User: What surface does this 87-residue minibinder cover on its target, a bacterial aldehyde-activating protein?

Target: MENTDNSTQHGRCLCGAVQFDATNAGTDFHACHCPMCRRWASGPLFAVNAESVVFSGEENLQRYASSDWAERGFCRQCGSNLFYFLKPANAYHLCVGAFDNAANFKIASEIFVDHQPAGYAFAGQHPRLTEQQVLEQFGSED

Starting binder: SPQEFIIRVIVRVMREAGMSAFIAAAFLRLMRARRERGRAASPEELIRMLRLILKAMEKKYDIDLRVRKRKDGTYDIDIRIRRKKNQ

Expert: It covers several strands and the loops and short helices around them. The binder's helix 2 lies against the target's cysteine cluster (C32, C34, C37) and its H30, Y84, L86, F112 and F138, while helix 3 meets target W69, P88 and A89. All structures and changes in binding described here are predictions, not measurements.

User: How does the binder fare with L28→A/R29→M?

Expert: This variant is inferior to the start by the score. Both positions lie in helix 2. Alanine still touches target F138, as leucine does, but methionine gives up the arginine's hydrogen bonds to target H30 and S109 and rests against I111 instead. Binder L52 also loses target P88. The missing hydrogen bonds are a plausible cause, though the paired replacements cannot be separated here.

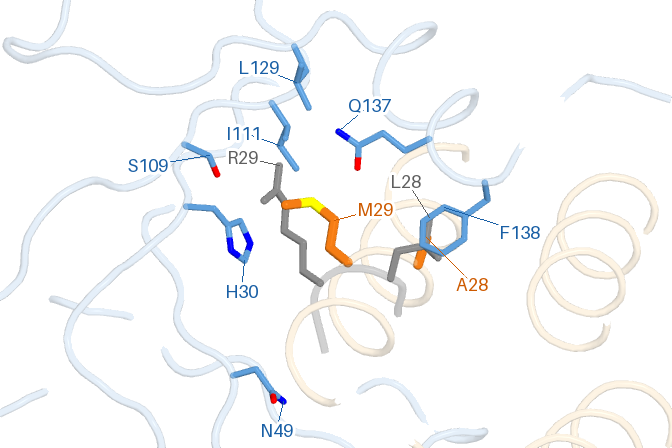
Binder L28→A/R29→M near target H30, S109, I111 and F138, with old side chains in gray, new ones in orange and target residues in blue. In every panel, a dashed line is a polar contact in that particular model; the text counts only contacts that most of the models share.

User: What about F22→S?

Expert: By the score, it is level with the start, which remains the best design so far. The phenylalanine, in helix 2, lies against target C32, C34, C37 and Y84. Serine reaches C34 and F112, and binder R8 picks up target F138. Despite its snug appearance, the large ring seems dispensable.

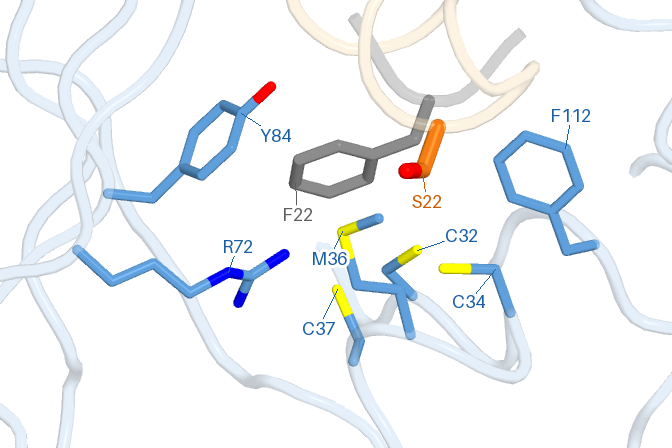
Binder F22→S beside target C32, C34, C37, Y84 and F112.

User: And F22→W/L28→F?

Expert: That pair is far inferior by the score. The original helix 2 residues meet the target's cysteine cluster and F138, respectively, but the variant cannot be placed reliably, so there are no new contacts to read. Both side chains grow, making crowding possible, though neither can be singled out.

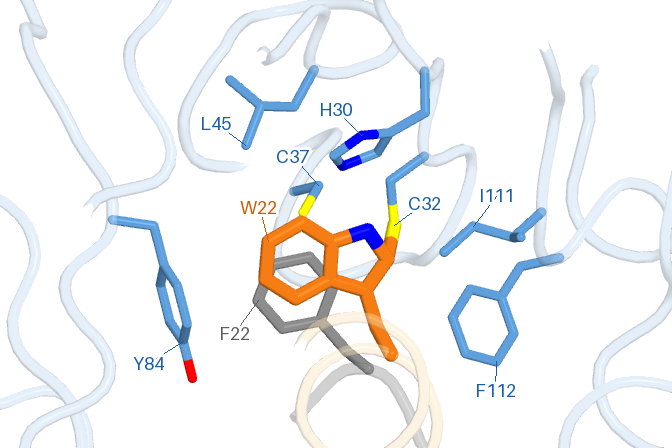
Binder F22→W among target H30, C32, C37, Y84 and F112.

User: What does R8→Y do?

Expert: It makes the design far inferior by the score. Binder R8, in helix 1, only grazes target D142, and the tyrosine variant has no dependable modelled arrangement. A positive charge may suit the target's acidic tail, but such a faint contact does not explain so large a drop.

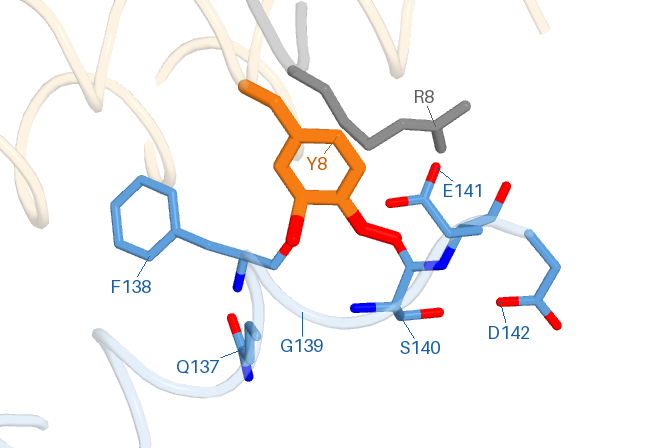
Binder R8→Y beside the target stretch from Q137 to D142.

User: How does E4→Q/I23→D compare?

Expert: It is far superior by the score and becomes the best design so far. In helix 2, isoleucine only skims target S67, Y84 and L86, whereas aspartate hydrogen-bonds to S67 and Y84, whose hydroxyl groups are natural partners for a carboxylate. In helix 1, glutamine removes a negative charge near target E141 and D142, while contact stays faint. Either replacement could contribute, and both carry forward.

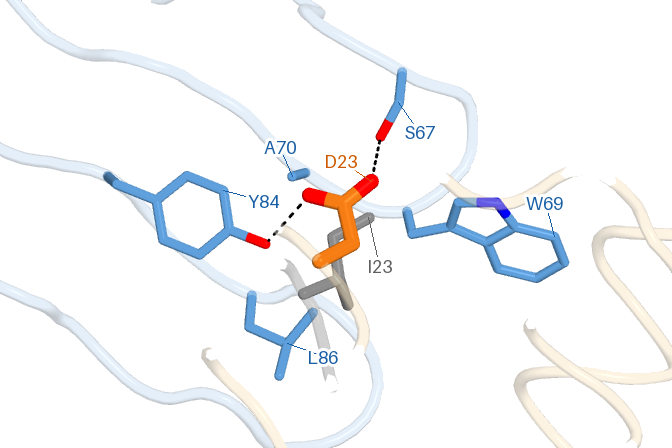
Binder I23→D with target S67, W69, A70, Y84 and L86.

User: What happens with R35→L?

Expert: The score is essentially unchanged, so R35 stays. This helix 2 arginine forms a salt bridge with target D142, while leucine finds no lasting partner. Binder R8 and A33 gain contact with target G139 and N49, and binder M49 loses target A89. A salt bridge to the very end of a chain may be worth little, since termini are often mobile.

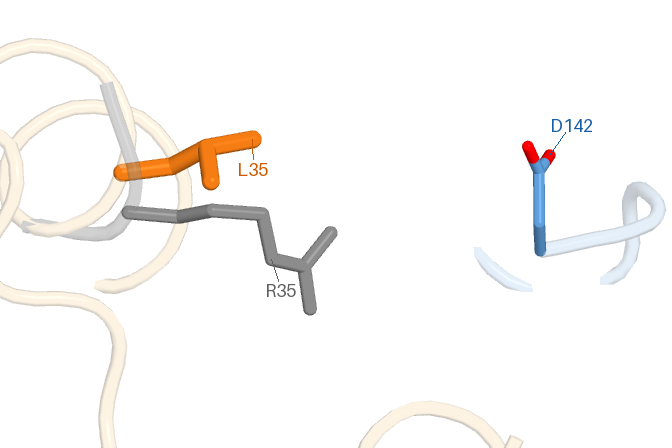
Binder R35→L next to target D142.

User: And D23→G?

Expert: Glycine is inferior by the score, and aspartate is kept. The hydrogen bonds to target S67 and Y84 vanish, leaving only a light touch on Y84. This isolates position 23 and supports a contribution from aspartate, although glycine's flexibility may also weaken helix 2.

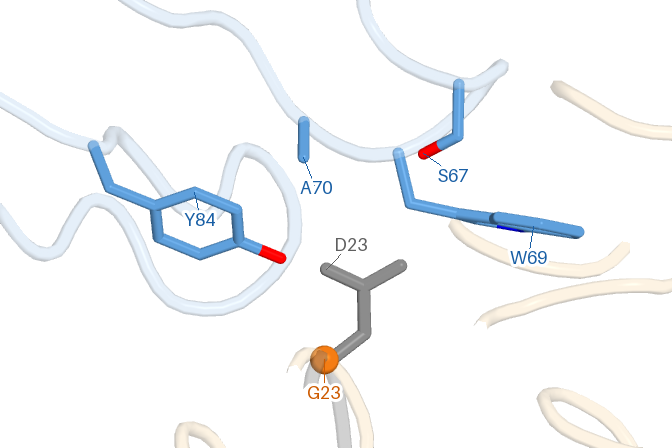
Binder D23→G near target S67, W69, A70 and Y84.

User: What comes of A21→W/R37→Y?

Expert: The result is far inferior by the score. Early in helix 2, alanine sits against target F112 and E131; tryptophan keeps E131 but trades F112 for L135. At the other end, arginine hydrogen-bonds to the target's N24 backbone and to both backbone and side chain of N49, and lies against E51. Tyrosine holds none of these, and binder M31 also loses target F138. Either the broken polar network or the added bulk could be responsible.

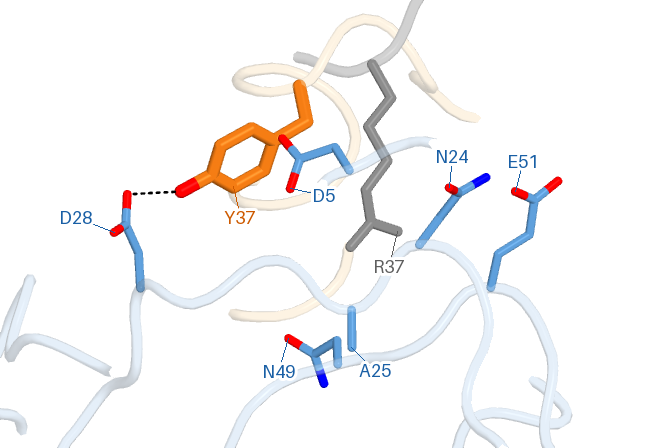
Binder R37→Y facing target N24, N49 and E51.

User: How about L28→V?

Expert: It scores about the same as the best design so far and is not adopted. Leucine touches target L135 and F138, while the shorter valine retains only F138. Binder R8 gains target F138 and G139, and binder L30 gains target N49. These may compensate, or reaching L135 may simply matter little.

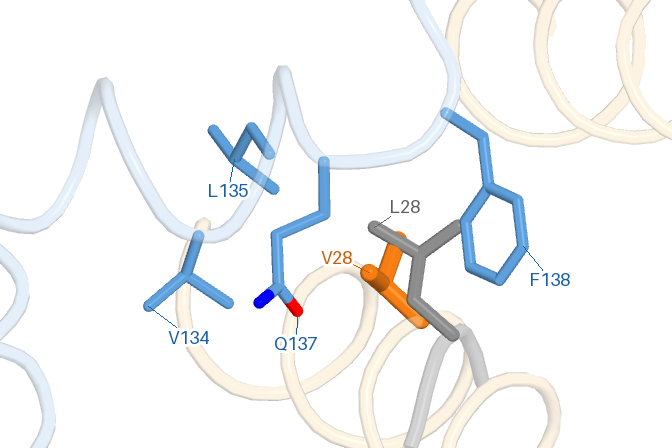
Binder L28→V beside target V134, L135, Q137 and F138.

User: Where does M19→V/D23→L land?

Expert: By the score, it is far inferior. Valine, in the loop before helix 2, preserves methionine's contact with target W69. Leucine leans on target A70 but cannot make aspartate's hydrogen bonds to S67 and Y84, and binder M31 loses target F138. Together with the glycine result, this points toward position 23, though valine may share the cost.

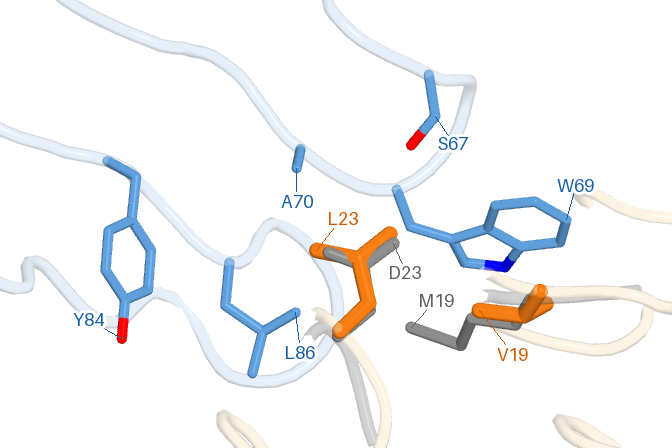
Binder M19→V/D23→L with target S67, W69, A70 and Y84.

User: What does M49→L change?

Expert: The score hardly moves, and methionine stays. From helix 3 it rests on target A89, whereas leucine only brushes P88 and A89. Binder L52 also loses target P88, and binder I7 and M31 lose target F138. These nonpolar contacts appear to have some slack.

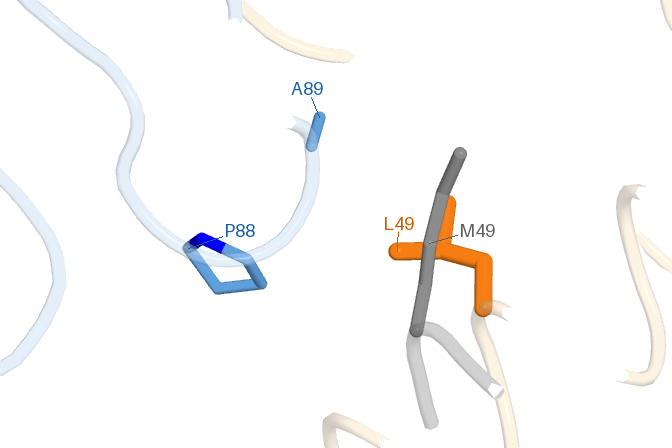
Binder M49→L near target P88 and A89.

User: And A17→Y?

Expert: This variant is far superior by the score, so Y17 carries forward. The local contacts do not explain it: alanine, in helix 1, sits against target W69, while tyrosine scarcely reaches it. Nearby, however, W69 gains contact with binder M14 and a hydrogen bond to the binder's I53 backbone, while losing binder M19. Binder R35 also bonds to the target's D142 backbone, and binder I7 and M31 leave target F138. Tyrosine may act indirectly, changing how the helices settle around W69.

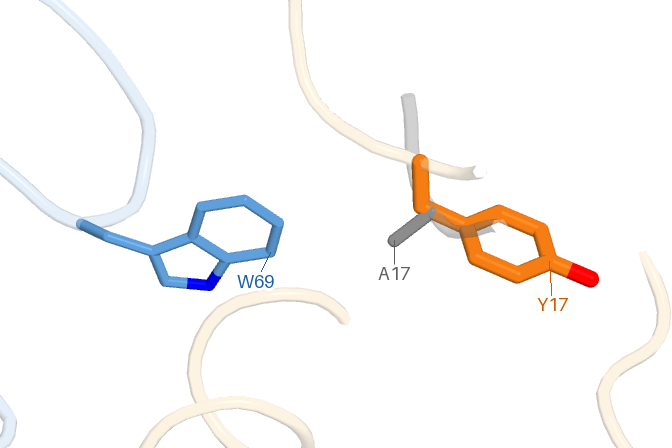
Binder A17→Y beside target W69.

User: How does L28→R fare?

Expert: It is comparable by the score, so leucine remains. Arginine keeps target F138 and exchanges L135 for Q137. Binder R29 gains target V134, while binder R35 loses its bond to target D142. Arginine's long hydrocarbon stem can probably stand in for leucine, and the valine result likewise suggests a tolerant position.

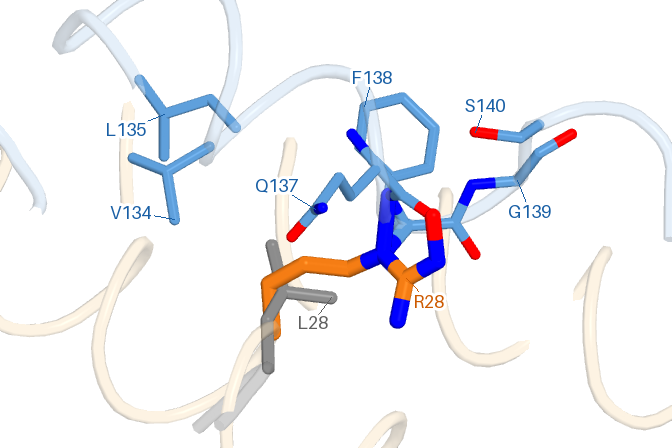
Binder L28→R near target V134, L135, Q137 and F138.

User: What about L30→T?

Expert: Threonine is superior by the score and joins the best design so far. It keeps leucine's contact from helix 2 to target A91 and adds a hydrogen bond to target H93. Binder R29 also settles against H93, though binder R35 loses its bond to target D142. The likely advantage is that threonine offers both a methyl group for packing and a hydroxyl for the histidine.

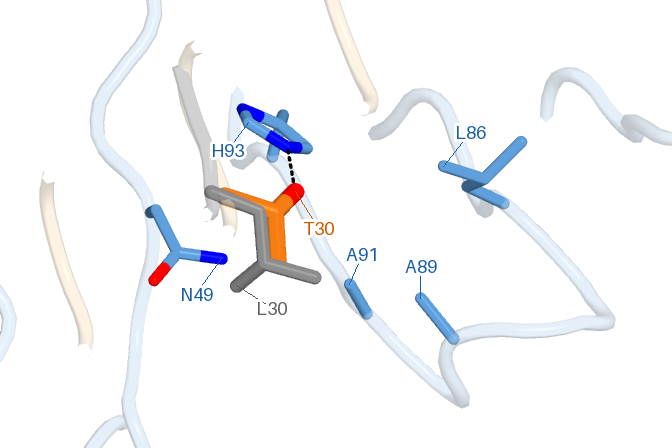
Binder L30→T with target N49, L86, A91 and H93.

User: What is the effect of A56→K?

Expert: The variant is inferior by the score, so alanine stays. In helix 3, alanine fits against target D68. Lysine instead lies on W69 and brings its positive charge near target K87. The salt bridge from binder K60 to target D68 disappears, as do the contacts of binder M14 with target W69 and binder Q4 with target D142. Repulsion and extra bulk probably disturb this patch.

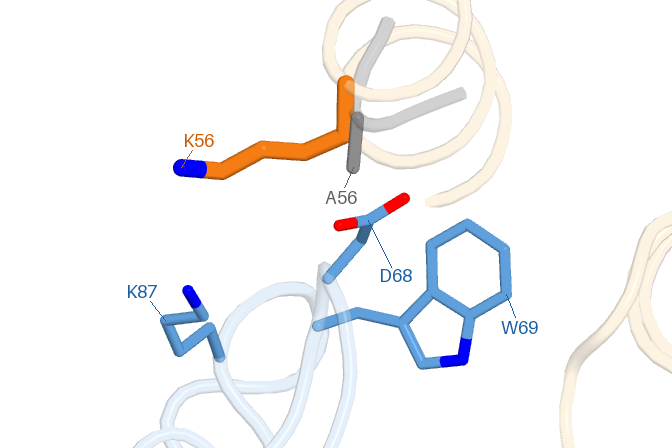
Binder A56→K among target D68, W69 and K87.

User: And I53→T?

Expert: It is roughly tied by the score, and isoleucine is retained. Either residue in this helix 3 position touches target W69 and P88 and hydrogen-bonds to W69 through its backbone. Binder F27 gains target A89, while binder Q4 loses target D142. A backbone bond needs no particular side chain, which may explain the tolerance.

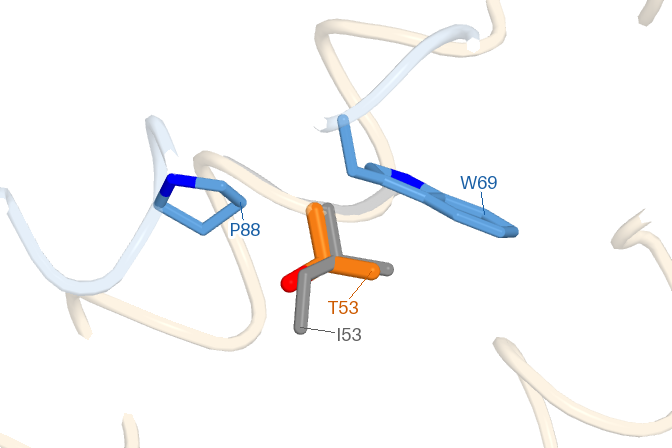
Binder I53→T beside target W69 and P88.

User: Which design is best overall?

Expert: The one carrying E4→Q/A17→Y/I23→D/L30→T. It is far superior to the start by the score, and its interface is predicted with confidence.

Its sequence: SPQQFIIRVIVRVMREYGMSAFDAAAFLRTMRARRERGRAASPEELIRMLRLILKAMEKKYDIDLRVRKRKDGTYDIDIRIRRKKNQ

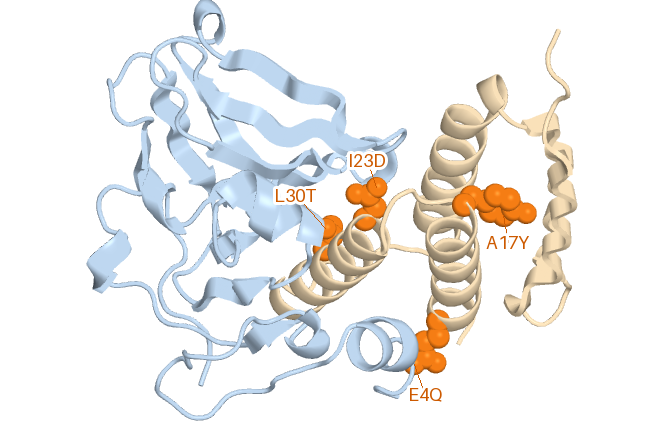
The whole final complex, with the target in pale blue, the binder in pale orange and side chains that differ from the start as orange spheres.

User: What does this target want from a binder?

Expert: The predictions favor well-placed polar groups along helix 2: aspartate at 23 for target S67 and Y84, and threonine at 30 for target A91 and H93. Arginines at 29 and 37 look worth keeping for their bonds to target H30 and to N24 and N49, though the evidence comes only from paired replacements. Around target W69 and D68, they favor tyrosine at 17 and a small side chain at 56, with binder K60 supplying a salt bridge.

Binder positions 22, 28, 35, 49 and 53 each accept at least one alternative with little predicted change. The predictions argue against removing aspartate at 23, placing lysine at 56 or tyrosine at 8, and introducing larger aromatics together at 22 and 28 or tryptophan and tyrosine together at 21 and 37.